Q: What is the target?

A: It is a VapC family toxin from Actinomycetes, or possibly one domain of it, part of a type II toxin-antitoxin system.

Q: Here are the sequences.

Target: MTALVIEASVLVSLWLDLGDSPTISRRLEGTTLHAADHLFVEAVNVLRRRRNTGHLDRAAAETAFAGVTAAPIRRWPFALVSERMRELGPDVSTCDPAYVARAERLRAPLLTRDVKLSRVPGMRCDIEIC

Starting minibinder: NEEWQREVLRRALRVGEELARRYLEEGDSIESIKKLVEDLAKKFFKIFRVSESFLEIFIKEFEKFLEKLAK

This is the structural model for those sequences.
């Protein structure tokens, strides 16, 4: 199985059926999933905000919280990539640098919903936009 | 890969059982708990592309758990 790095927005989209979630799910086939250490914190915060704004009811929120935190995704410590995170330029946020650096270290693509990442120079991994 | 699918099944059962205990304590009916957790498992298995045969295993195991929990 091949490595694929995903960020929180991808996981949330799968659970909430946002965007092109069937295509995203198909892309996961045959892969081992990897992410930055803070994946679940980010995903839970997105789900909390949707619940708090009335876009996600209690039952849907509880199943999404449970599903996200149980997801079979390997998370990696920031310490292993901290130097590379600092090298990535101002076009990449602190959260995004961790996912990019992890994908580079694993020599694996990063699956993201952030179109701006596909335009950032100096990336050492493939960026896949979904 | 059967080993992967068993891992997903194990994770789904653990989470489903935790949710069931919490919701029963909050006064939810066994029927509503069963639907909620089975819907979670269906989505979990769909996202991570686990076969329908493992979903059938989940449903049987979770039903046994609910019977014990209702005692």

Where do they meet?

A: The binder's two helices and a loop lie against a mostly helical site. It includes the target's nonpolar L14, W15, L28, L33, A70, A71 and P72, and its polar S25, E29, R58 and E62. All structures and effects here come from computation, not experiment.

Q: What does R49H do, in the loop after the binder's second helix?

A: It is expected to enhance affinity. Arginine rests against the target's R26 and E29. Histidine keeps the E29 contact and hydrogen bonds to both the side chain and backbone of S25, suggesting that a compact polar ring suits this spot. H49 is carried forward.

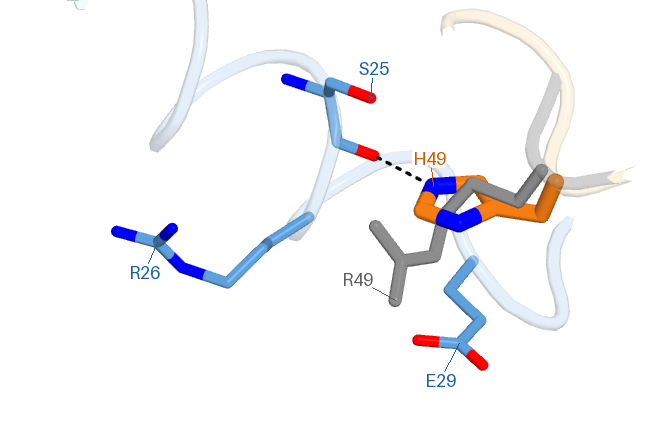
R49H near the target's S25, R26 and E29, with the old side chain gray, the new one orange and target residues blue. In every panel, a dashed line is a polar contact in that particular model; some don't hold up in repeat predictions, and the text doesn't count them.

Q: What about I47L, in the second helix?

A: The modelled interaction gets stronger, and L47 is kept. Both residues touch the target's L14 and W15 and bond to S25 through their backbone. The binder's F48 gains contacts with target L14 and L28, so leucine's shape may let its neighbor settle in, although a salt bridge to target D17 disappears.

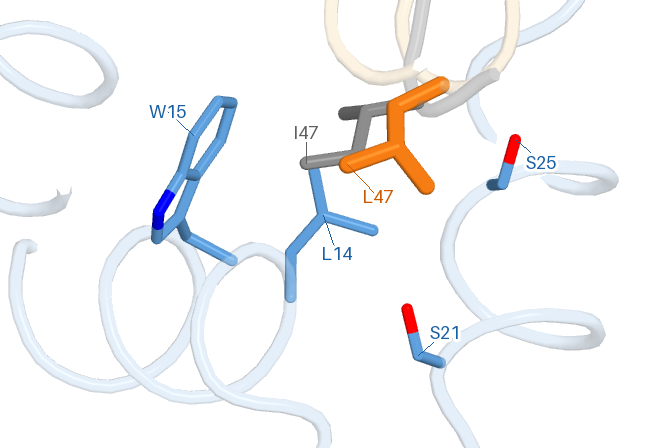
I47L with the target's L14, W15, S21 and S25.

Q: And W4A, early in the first helix?

A: It is predicted to be tolerated, with no real change. Tryptophan leans on the target's P72, whereas alanine has no lasting contact, so that interaction seems dispensable. The best design so far retains W4.

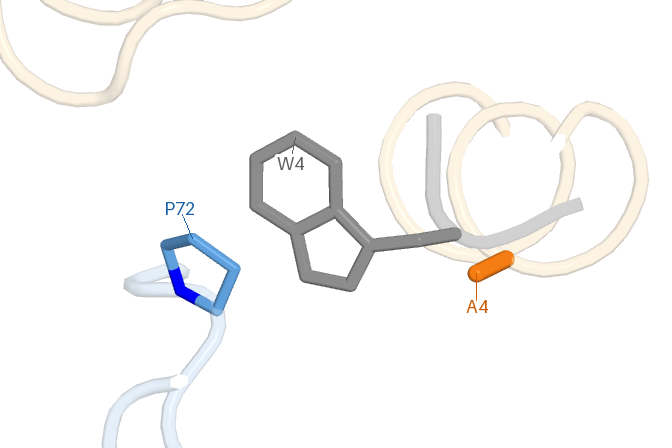
W4A beside the target's P72.

Q: How does L47N fare?

A: This variant is expected to be a weaker binder. Asparagine preserves the target L14 contact and the backbone bond to S25 but loses W15. Its polar amide is probably a poor substitute for leucine against that aromatic ring. L47 stays.

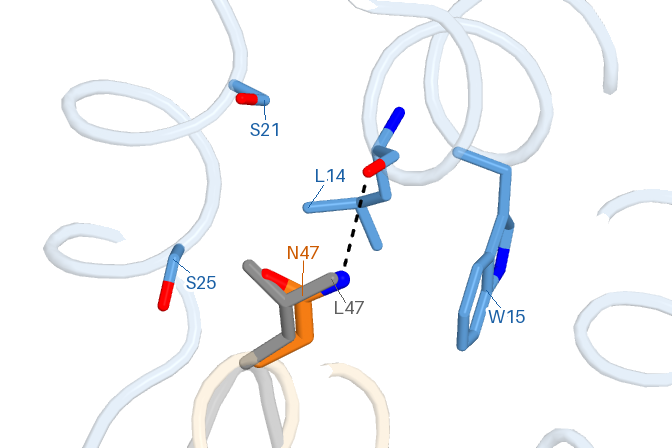
L47N among the target's L14, W15, S21 and S25.

Q: What happens with F44P, in the second helix?

A: It is predicted to be highly damaging and is dropped. Phenylalanine spans the target's W15, A70, A71 and P72, while proline reaches only W15. Proline also lacks the backbone NH that helices rely on, which may add to the cost.

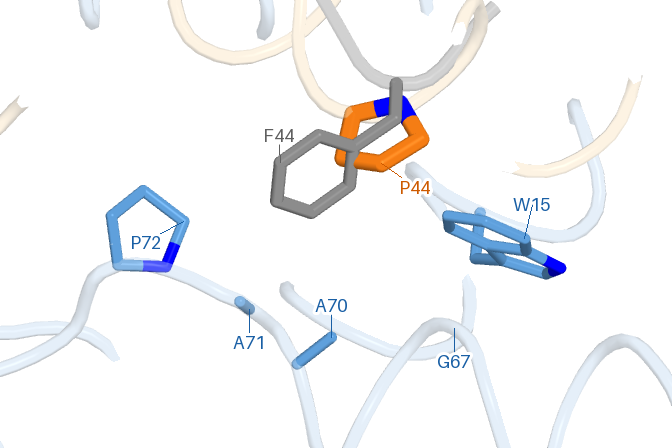
F44P facing the target's W15, G67, A70, A71 and P72.

Q: What about K46E with L47Q, neighbors on that helix?

A: The pair is disfavored by the calculation and set aside. Position 46 only grazes the target's S25, before and after. Glutamine at 47 adds hydrogen bonds to target S21 and S25 but gives up W15. That may be a poor trade, though this variant cannot separate the two mutations.

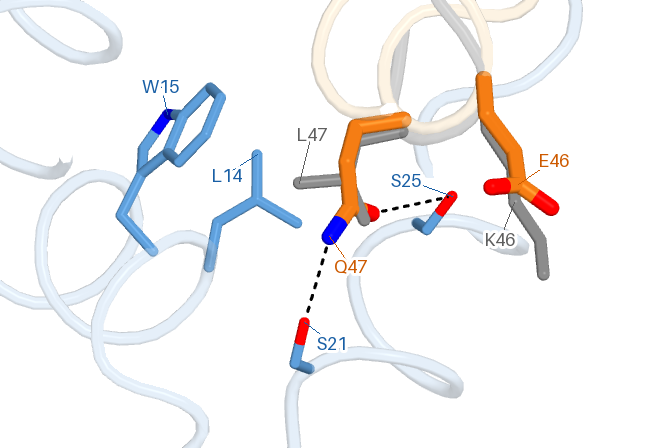
L47Q and K46E with the target's L14, W15, S21 and S25.

Q: And F48L, at the end of the second helix?

A: It is expected to reduce affinity sharply, so F48 remains. Phenylalanine nestles among the target's L14, L28, L33, A71 and P72. With leucine, the binder cannot be placed reliably. Being hydrophobic is apparently not enough here, and the ring's size or flatness may matter.

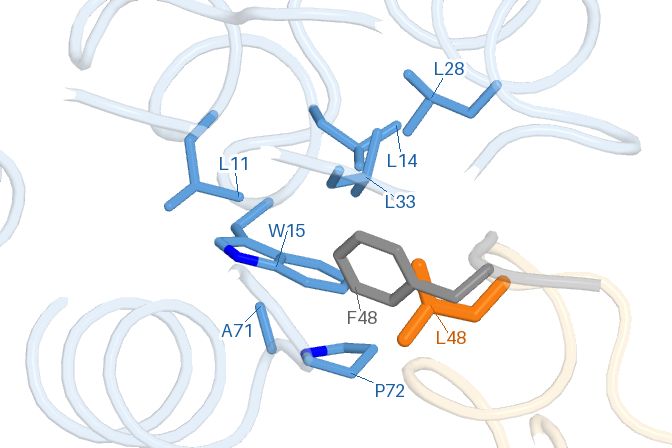
F48L amid the target's L11, L14, W15, L28, L33, A71 and P72.

Q: What does L47G do?

A: The modelled interaction gets much weaker, and the mutation is discarded. The binding geometry becomes too uncertain to read new contacts. Glycine has no side chain to cover the target's L14 and W15, and its flexibility may also loosen the helix.

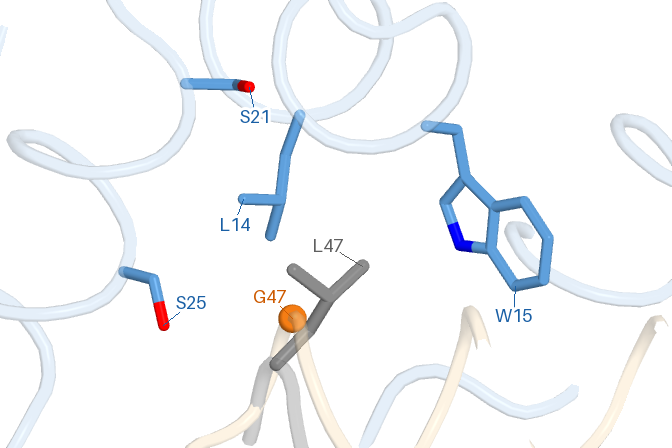
L47G near the target's L14, W15, S21 and S25.

Q: How do L40S and K43G fare together, in the second helix?

A: They are strongly disfavored by the calculation and are not kept. L40 touches the target's T63, while K43 lies along W15 and hydrogen bonds to its backbone. No dependable complex emerges with the smaller residues. Lost surface coverage is a plausible cause, but neither mutation can be singled out.

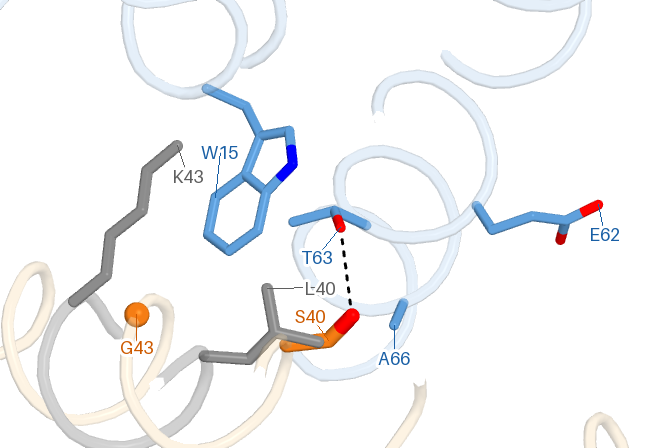
L40S and K43G opposite the target's W15, E62, T63 and A66.

Q: What about R11Y with R22S, in the first helix?

A: This variant is expected to be a far weaker binder and is dropped. R11 hydrogen bonds to the backbone of target A71, and R22 forms a salt bridge with target E62. The mutations remove both positive charges and leave the binder's position uncertain. Either or both could be responsible.

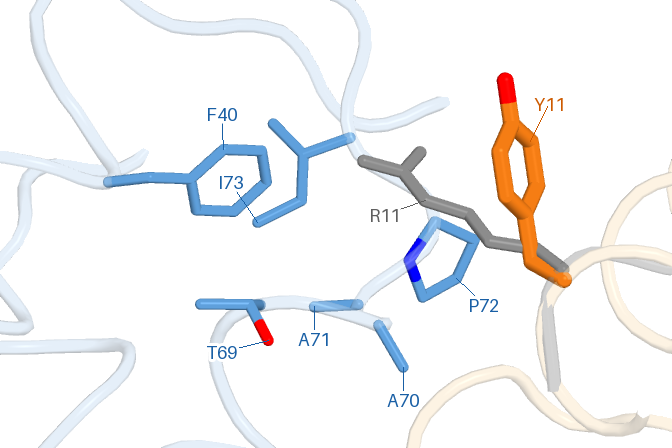
R11Y, laid onto the earlier design's pose, near the target's T69, A70, A71, P72 and I73.

Q: And A12I in the first helix, with F44Y in the second?

A: The combination is predicted to be advantageous, and both are carried forward. Isoleucine brushes the target's A70, where alanine has no steady contact. Tyrosine keeps phenylalanine's contacts with target W15, A70, A71 and P72 and adds a hydrogen bond to the A70 backbone. Its hydroxyl may help anchor the ring, but the gain belongs to the pair.

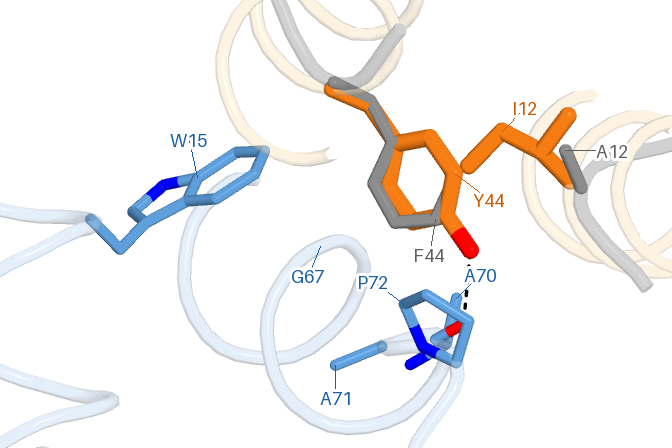
F44Y and A12I with the target's W15, G67, A70, A71 and P72.

Q: What happens with K43H?

A: It is expected to reduce affinity greatly, so K43 stays. Like lysine, histidine touches the target's W15 and bonds to its backbone, so the local contacts do not explain the drop. Elsewhere, the binder's F48 loses target L11 and H49 loses target L28, perhaps reflecting a shifted fit.

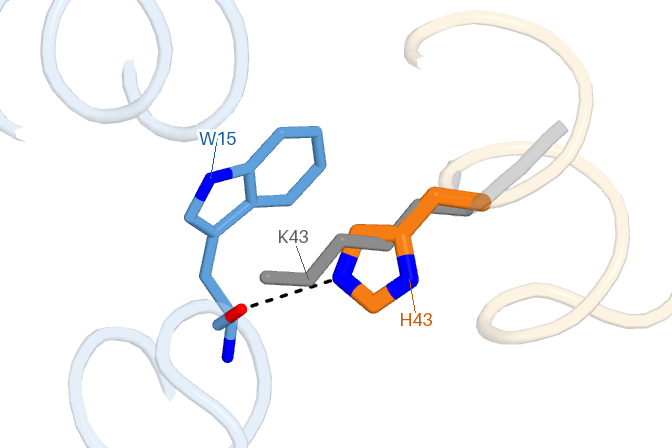
K43H beside the target's W15.

Q: How about Y23F, late in the first helix?

A: This mutation is favored by the calculation and joins the best design so far. Tyrosine only skims the target's A59 and E62, whereas phenylalanine sits against R58 and E62. The binder's D28 also gains a salt bridge to R58. Shedding the hydroxyl may let the ring lie closer to those side chains.

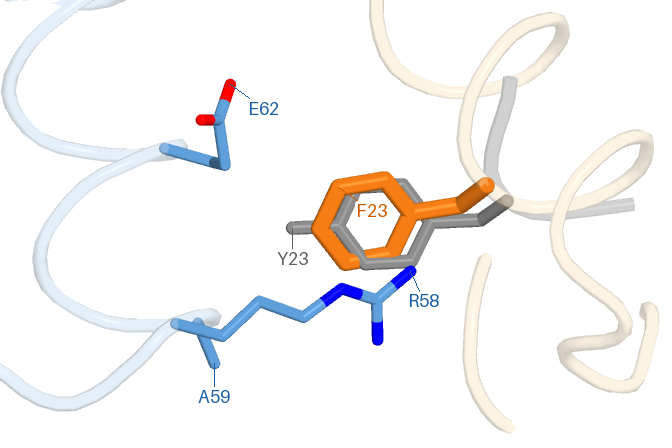
Y23F with the target's R58, A59 and E62.

Q: What does W4V do?

A: The modelled interaction is essentially unchanged, and W4 is retained. Valine, like alanine, gives up the contact with the target's P72, again suggesting that this position contributes little.

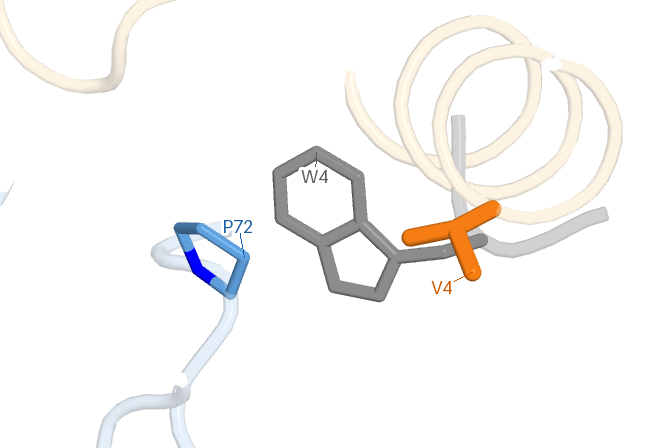
W4V near the target's P72.

Q: And L47Q by itself?

A: It is predicted to be very damaging in the best design so far, which keeps L47. Glutamine still touches the target's L14 and adds a hydrogen bond to S25, but loses W15. As with asparagine, an amide seems unable to replace leucine's nonpolar contact.

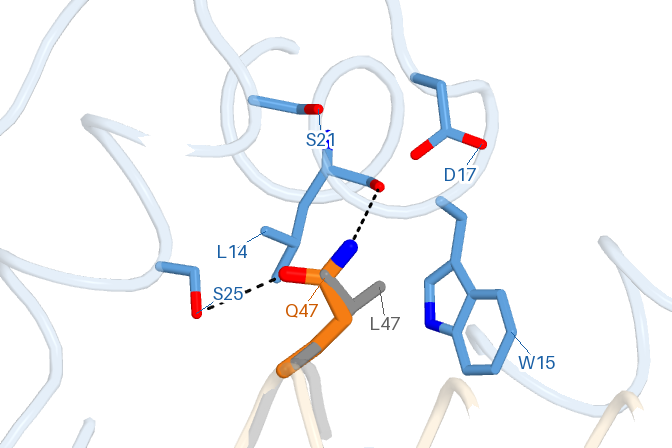
L47Q among the target's L14, W15, D17, S21 and S25.

Q: What about Y44S?

A: The modelled interaction gets weaker, so Y44 stays. Serine touches only the target's W15, losing A70, A71, P72 and the bond to the A70 backbone. It has a hydroxyl too, but presumably lacks the ring's reach and bulk.

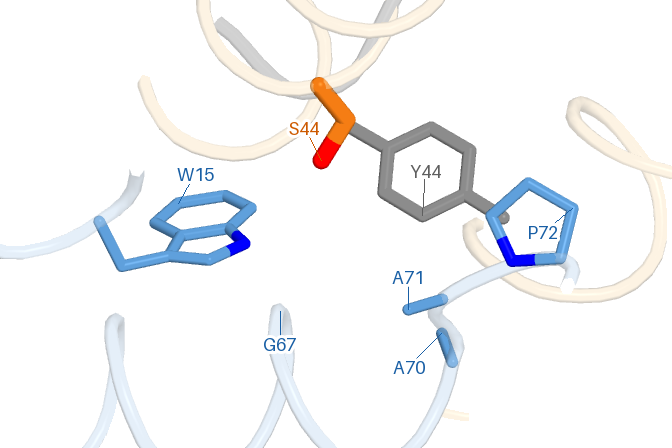
Y44S facing the target's W15, G67, A70, A71 and P72.

Q: Which design comes out best overall?

A: The one carrying A12I, Y23F, F44Y, I47L and R49H. It is expected to be a much stronger binder than the start, and its interface is predicted with confidence.

Final design: NEEWQREVLRRILRVGEELARRFLEEGDSIESIKKLVEDLAKKYFKLFHVSESFLEIFIKEFEKFLEKLAK

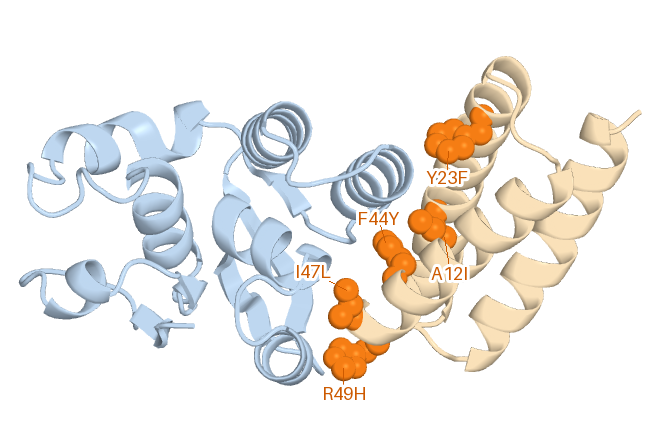
The final complex, with the target pale blue, the binder pale orange and side chains that differ from the start as orange spheres.

Q: What does this target want from a binder?

A: The predictions favor a nonpolar core on the binder's second helix: an aromatic ring at 44 spanning target W15 and A70 to P72, leucine at 47 against L14 and W15, and phenylalanine at 48 in the leucine-lined patch. Around it, they favor lysine at 43 along target W15, histidine at 49 bonding to S25, and phenylalanine at 23 against R58 and E62.

The binder's R11, R22 and L40 look worth keeping, though each is changed only as part of a pair, while position 4 accepts smaller residues. The calculations disfavor proline or serine at 44, amides or glycine at 47, leucine at 48 and histidine at 43. Extra hydrogen bonds are not predicted to make up for lost nonpolar contact with the target's W15.